A Nanobody Against Ribosomal Protein S30

The starting design is a nanobody of 114 residues, set against the 30S ribosomal protein S30 from Nonlabens, or possibly one domain of it. Every structure described here, and every gain, loss or tie in binding, is a computational estimate and has not been measured.

Target sequence: MEVVFNYQHVTGSTELEAYTKEKLQTIFDRYDWVTRADVFFRLENTSSRETGMIANIRLSAPGPRLFAEESHDTFKESVAKAVDQLKTQCEKRKASLIDHA

Starting nanobody: QVQLQESGGGLVQAGGSLRLSCAASGSSEIILAMGWYRQAPGKQREFVAISLLLSPGYAGSVKGRFTISRDNAKNTVYLQMNSLEPEDTAVYYCNVRTALSSYWGQGTQVTVSA

Predicted structure:
């Protein structure tokens, strides 16, 4: 499985990438029809009290790409929440693929 | 581990000014954001200001009165609080964020008397 990282005006981190790959592996292990993840990190200046560290994750799969975007006070938390959303979407897509609907 | 040293709180009359400081030390991680939150008695902690990118962010209630600034060489964030009102009375907390972790100061009391 392939994971590609993109940083928008933010310094990358080996530890962040390792964490992200570990979280995404839980998707790859369960949904073998997911072939690639594109991970985007950016900072956004907001008035929100708990956001600004944005992780956007796009999964390559049969049909339209799956994606989630989360904004929290660390990239680590944003990755964790985005992966949780993607697991829910993967379950729905799995049911659709089986039904061929 | 990041260690935070807050200072600058105190008692001031309405219309006065205070400058808060928060110095971060002990981290090998790059500090991505530094900011300020506050909590008044009986209320939830609320956002005040953040220095995240080139443009700072402010809560609407403090915009135009408070200015956040950051000295990256010292890993220190400042909050200049002007035109203080009794409603600004709260414990002010420094927050420092890295890619992986969020750190909070112990808080400094700001009291604005009528």
């Amino acid at each position: 499985m392939e994971v590609v990282f993109n940083y928008q005006h933010v310094t990358g981190s080996t530890e962040l990438e390792a964490y992200t790959k570990e979280k995404l592996q839980t998707i790859f292990d369960r949904y073998d029809w997911v072939t690639r993840a594109d991970v985007f990190f950016r900072l956004e200046n907001t008035s929100s009290r708990e956001t600004g560290m944005i992780a956007n994750i796009r999964l390559s799969a049969p049909g339209p790409r799956l994606f989630a975007e989360e904004s929290h006070d660390t990239f680590k938390e944003s990755v964790a929440k985005a992966v949780d959303q993607l697991k829910t979407q993967c379950e729905k897509r799995k049911a659709s693929l089986i039904d061929h609907a | 581990q990041v260690q935070l040293q807050e200072s600058g709180g105190g008692l001031v009359q309405a219309g006065g000014s205070l400058r808060l400081s928060c110095a971060a030390s002990g981290s090998s991680e790059i500090i991505l954001a530094m900011g300020w939150y506050r909590q008044a008695p009986g209320k939830q902690r609320e956002f005040v200001a953040i220095s995240l990118l080139l443009s700072p962010g402010y809560a609407g209630s403090v915009k135009g009165r408070f200015t956040i600034s950051r000295d990256n060489a010292k890993n220190t964030v400042y909050l200049q609080m002007n035109s203080l009102e009794p409603e600004d009375t709260a414990v002010y907390y420094c927050n420092v964020r890295t890619a992986l972790s969020s750190y909070w100061g112990q808080g400094t009391q700001v009291t604005v008397s009528a």

Residues are numbered sequentially along each chain, without an antibody numbering scheme. In the binder's CDR3, Ala99 lies against the target's helical Leu16 and forms backbone hydrogen bonds with Phe75 and Lys76, while Leu100 rests on the target's Glu15, Leu16 and Lys76. The binder's Arg97 crosses the target's Met53 and hydrogen-bonds to the backbone of its loop residues Arg49 and Thr51. Framework residues Tyr37 and Phe47 meet that same loop, and Leu32 of CDR1 contacts the target's Val10, Met53 and Phe75. Each variant is made from the best design so far, the incumbent, and compared with it.

The mutation A99D, in CDR3, has essentially no predicted effect on binding. Aspartate gives up alanine's contact with the target's Leu16 and its backbone bonds to Phe75 and Lys76, instead touching Gly12 and hydrogen-bonding to Ser13. New polar interactions plausibly offset the lost ones. The starting design remains the incumbent.

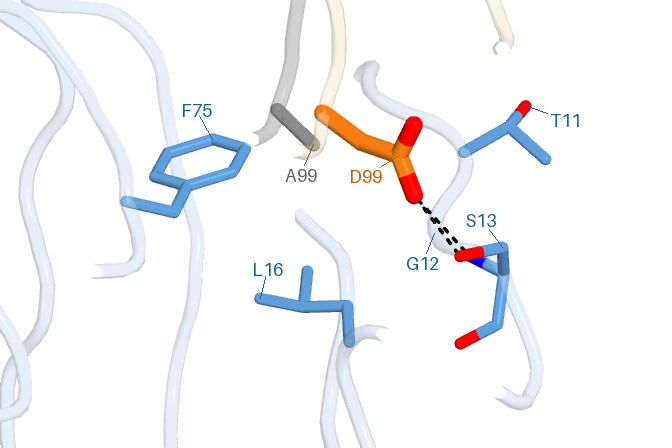
A99D near the target's Gly12, Ser13, Leu16 and Phe75, with the old side chain in gray, the new one in orange and target residues in blue. Dashes in these pictures mark polar contacts in a single prediction; the text follows the consensus of the predictions, so the two can differ.

For Y58I, in CDR2, the computed binding outlook is negative. The tyrosine has no consistent contact with the target, yet with isoleucine the complex can no longer be modelled reliably. The contacts do not explain this, and Tyr58 stays.

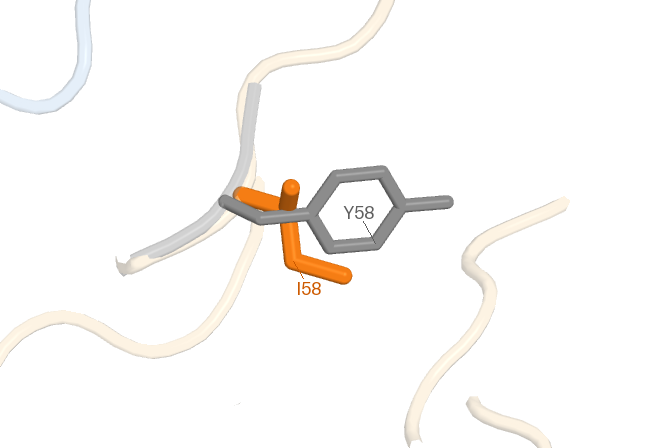
Y58I overlaid on the earlier design's pose, with no target residue near enough to draw.

With R97Y, in CDR3, the predicted association deteriorates sharply. Arginine's long stem covers the target's Met53 while its tip donates hydrogen bonds to the backbone of Arg49 and Thr51. A rigid, neutral tyrosine probably cannot do both jobs, and no dependable binding arrangement emerges. Arg97 is kept.

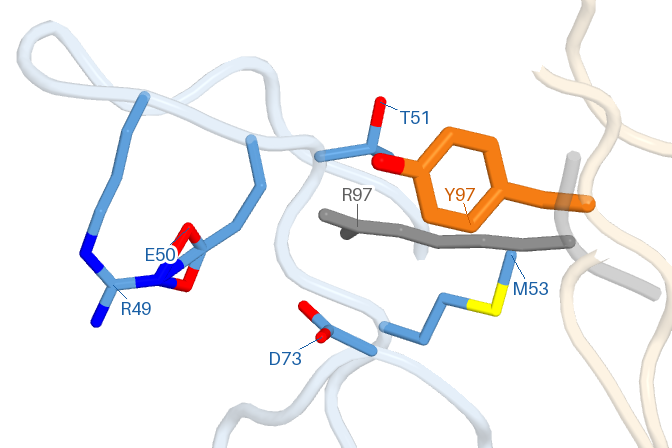
R97Y beside the target's Arg49, Glu50, Thr51, Met53 and Asp73.

Following L100D, also in CDR3, the nanobody is expected to bind far less tightly. Leucine lies on the target's Leu16 and along Glu15 and Lys76, whose side chains have hydrocarbon stems beneath their charges. With aspartate, the docking becomes uncertain. It likely removes hydrophobic cover while bringing a negative charge near Glu15, and the mutation is discarded.

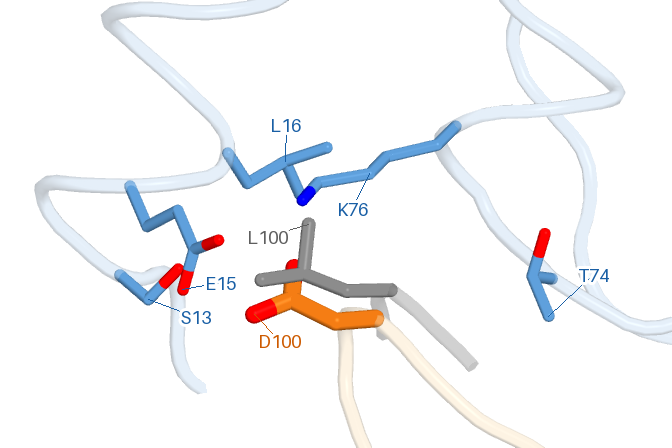
L100D among the target's Glu15, Leu16 and Lys76.

I50Q, in CDR2, makes the nanobody a tighter binder in the prediction. Isoleucine only grazes the target's Asn45, whereas glutamine hydrogen-bonds to it, and an amide seems a better match for this polar loop. Nearby, the binder's Arg97 trades its backbone bond with the target's Thr51 for one with Asp73, and the framework loosens its hold on Arg49. This variant becomes the incumbent.

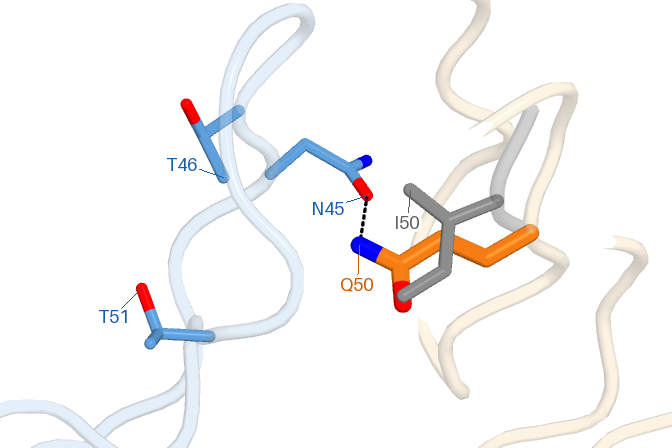
I50Q next to the target's Asn45, Thr46 and Thr51.

When L100A is put into the new incumbent, computed affinity falls steeply. A methyl group can hardly span the target's Glu15, Leu16 and Lys76 as leucine does, and the binder finds no convincing placement. Because alanine adds no charge, the result suggests that losing nonpolar bulk here is damaging in itself. Leu100 remains.

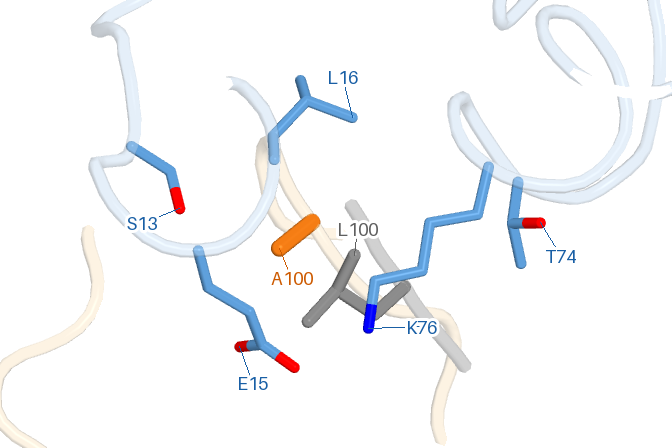
L100A facing the target's Glu15, Leu16 and Lys76.

The predicted effect of I30P, in CDR1, is favorable. Isoleucine and proline both lie against the target's Thr11, so the contacts offer no explanation. Proline restricts the backbone and may hold the loop in a useful shape, though that is conjecture. Pro30 joins Gln50 in the incumbent.

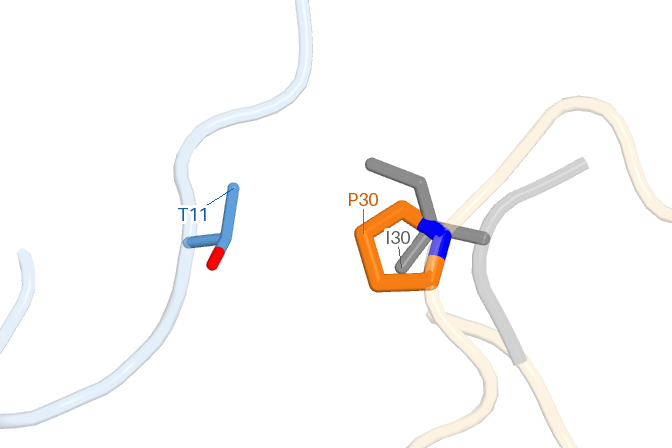
I30P beside the target's Thr11.

For L32I and A33G in CDR1, together with L52R in CDR2, the modelled outlook is negative. Ile32 retains the target's Met53 and Phe75 but exchanges Val10 for Leu43, and Gly33 loses alanine's faint touch on Met53. Leu52 contacts the target's Leu43, Glu44, Asn45 and Gly52; arginine keeps Leu43 and hydrogen-bonds to the backbone of Glu44 and Gly52. Elsewhere, the binder's Arg97 gains a salt bridge to the target's Asp73, but its Ala99 and Leu53 lose nonpolar contacts. Added polar bonds may not repay the lost packing, although no single mutation can be blamed. None is retained.

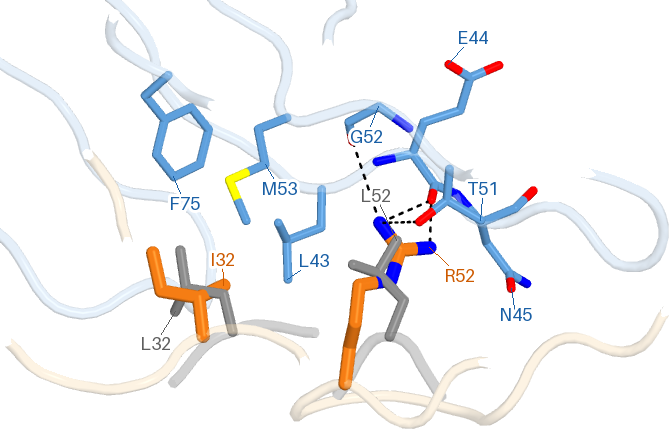
L52R and L32I with the target's Leu43, Glu44, Asn45, Gly52, Met53 and Phe75.

With Y58Q, the computed association weakens. In this incumbent the tyrosine just brushes the target's Ser47, and glutamine makes an equally marginal contact with Asn45. The binder's Leu53 and Ala99 part from the target's Leu43 and Phe75, respectively. Since both isoleucine and glutamine fare worse, the aromatic ring may support the binding geometry indirectly. Tyr58 is again kept.

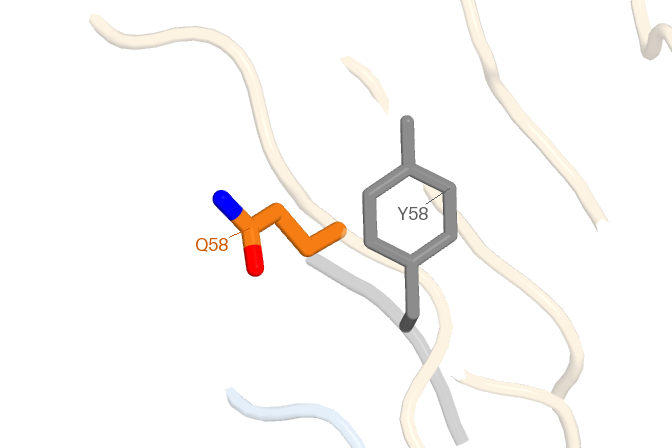
Y58Q with the old binder overlaid on the new pose and no target residue near enough to draw.

Following E29L and A33I in CDR1 and L100F in CDR3, the nanobody is predicted to bind far more tightly. Glu29 holds a negative charge close to the target's Glu15, and leucine replaces that likely repulsion with direct contact. Ile33 settles against the target's Thr51 and Met53, where alanine hardly reaches. Phe100 preserves leucine's contacts and extends to the target's Tyr19. In addition, the binder's Tyr37 and Phe47 engage the target's Glu50, and its Gln50 bonds to the backbone of Thr51, while CDR2 releases Leu43. Each mutation is chemically plausible, but the credit belongs to the group, and all three enter the incumbent.

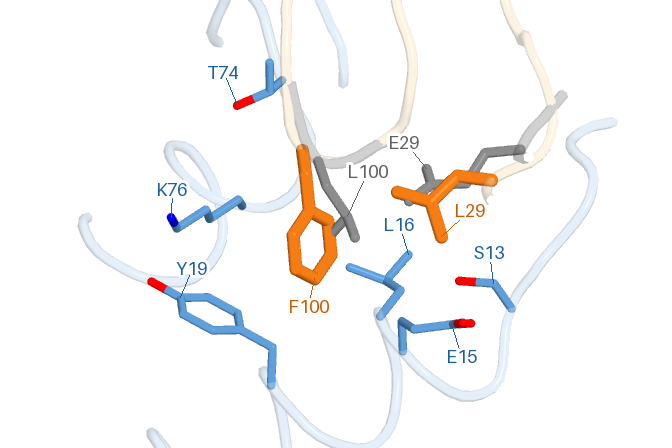
L100F and E29L around the target's Glu15, Leu16, Tyr19 and Lys76.

F100S is expected to make the nanobody a much looser binder. Serine hydrogen-bonds to the target's Glu15 and still touches Lys76, but leaves Leu16 and Tyr19 uncovered. An exposed hydrogen bond, competing with water, is probably poor compensation for that nonpolar surface. The reading agrees with the aspartate and alanine variants, and Phe100 stays.

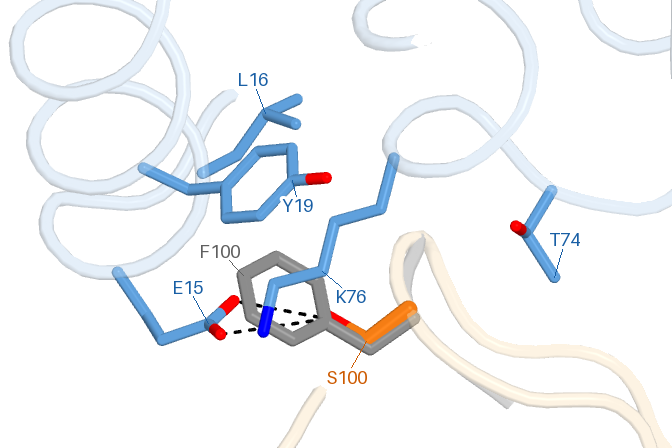
F100S against the target's Glu15, Leu16, Tyr19 and Lys76.

When R97D is introduced, predicted affinity drops severely. In the incumbent, arginine forms a salt bridge with the target's Glu50, bonds to the backbone of Thr51 and Asp73, and lies against Met53 and Asp73. Aspartate yields no trustworthy complex, presumably because it is too short, cannot donate those hydrogen bonds and faces acidic neighbors. It is not adopted.

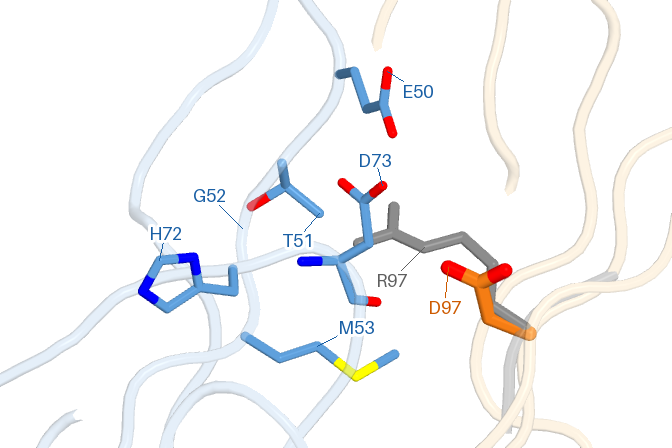
R97D overlaid on the earlier design's pose, near the target's Glu50, Thr51, Met53 and Asp73.

The combined effect of L29E, Q50I and F100L, which restore starting residues, is computed to be strongly unfavorable. Glu29 again brings like charge to the target's Glu15, and Leu100 falls short of Tyr19. Isoleucine cannot reproduce Gln50's hydrogen bonds, now made to the backbone of the target's Arg49 and Thr51, and framework contacts with the target's Glu50 also lapse. The individual costs cannot be separated, but Pro30 and Ile33 alone appear unable to sustain the gain. The incumbent stands.

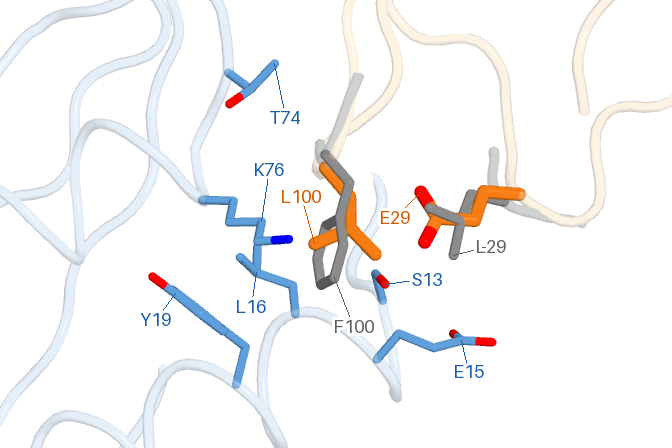
F100L and L29E near the target's Glu15, Leu16, Tyr19 and Lys76.

For R97Y, made this time in the current incumbent, the predicted binding outlook is negative. Tyrosine still lies against the target's Met53 and Asp73 but forfeits arginine's salt bridge and backbone hydrogen bonds. The penalty is milder than in the starting design, perhaps because the remodelled interface offers more support elsewhere. Arg97 remains.

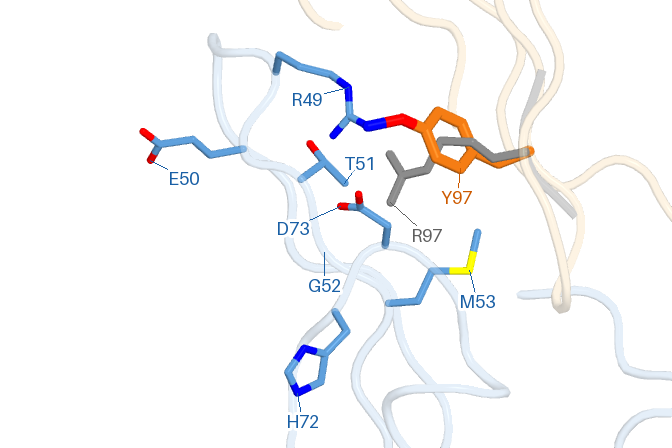
R97Y among the target's Glu50, Thr51, Met53 and Asp73.

With I33M in CDR1, L54M in CDR2 and F100G in CDR3, the modelled association deteriorates greatly. The original residues contact the target's Thr51 and Met53, its His9, and its helical patch around Leu16, respectively; the variant cannot be placed with any certainty. Given the other small residues tried at position 100, glycine is the leading suspect, but the methionines are not tested separately. All three are dropped.

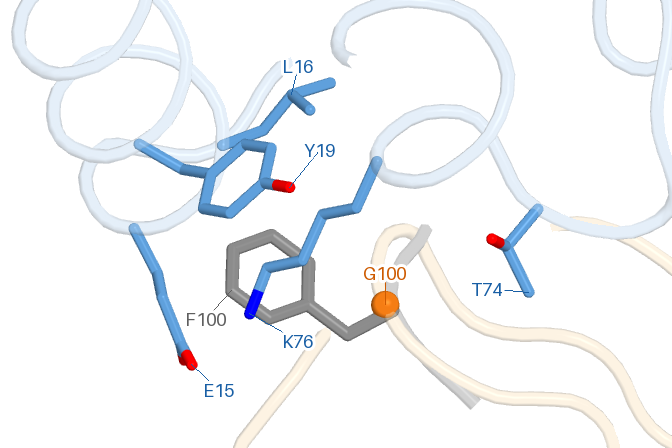
F100G opposite the target's Glu15, Leu16, Tyr19 and Lys76.

Following S28N, in CDR1, the nanobody is expected to bind about as tightly as the incumbent. Serine and asparagine each only skim the target's Glu15, so exchanging these small polar residues at the rim probably changes little. Ser28 is retained.

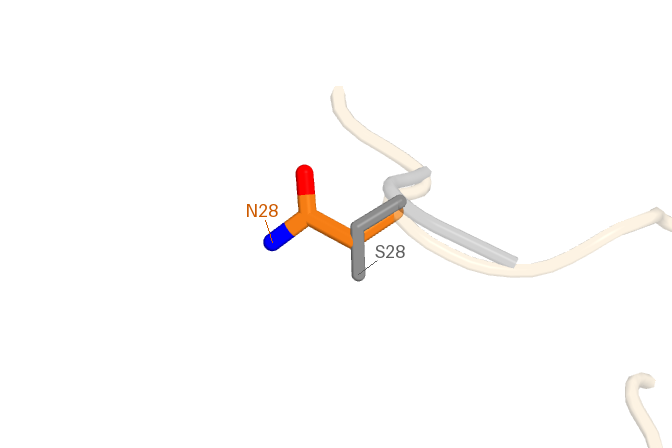
S28N, with no target residue near enough to draw.

The best design overall carries E29L, I30P, A33I, I50Q and L100F. Its interface is modelled with confidence, and it is predicted to bind far better than the starting nanobody.

Final nanobody: QVQLQESGGGLVQAGGSLRLSCAASGSSLPILIMGWYRQAPGKQREFVAQSLLLSPGYAGSVKGRFTISRDNAKNTVYLQMNSLEPEDTAVYYCNVRTAFSSYWGQGTQVTVSA

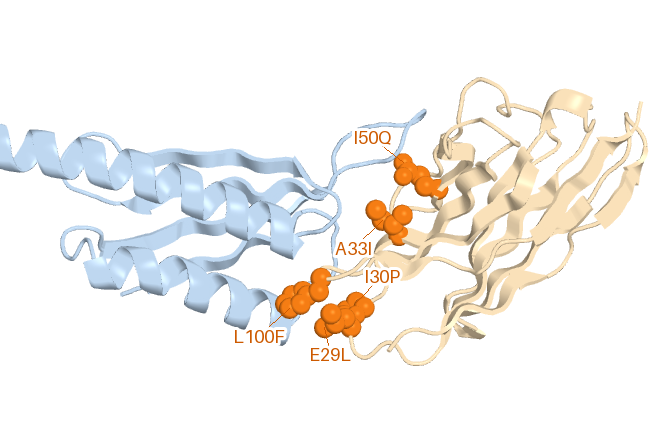
The whole final complex, with the target in pale blue, the binder in pale orange and side chains that differ from the start as orange spheres.

For this target, the predictions favor a large hydrophobic side chain at binder position 100, covering the target's Glu15, Leu16 and Lys76 and, as phenylalanine, reaching Tyr19. They also favor arginine at 97, whose length, charge and hydrogen-bond donors suit the target's Glu50, Asp73 and neighboring backbone. Glutamine at binder position 50 complements the polar loop, proline is preferred to isoleucine at 30, and tyrosine is worth preserving at 58, where it finally forms a backbone hydrogen bond with the target's Ser47. Leucine at 29 beside the target's Glu15 and isoleucine at 33 against its Met53 are supported only in combination with other mutations. Positions 28 and 99 tolerate the substitutions tried. The predictions argue against small or polar residues at 100, a neutral or acidic replacement for Arg97 and, more tentatively, negative charge beside the target's Glu15.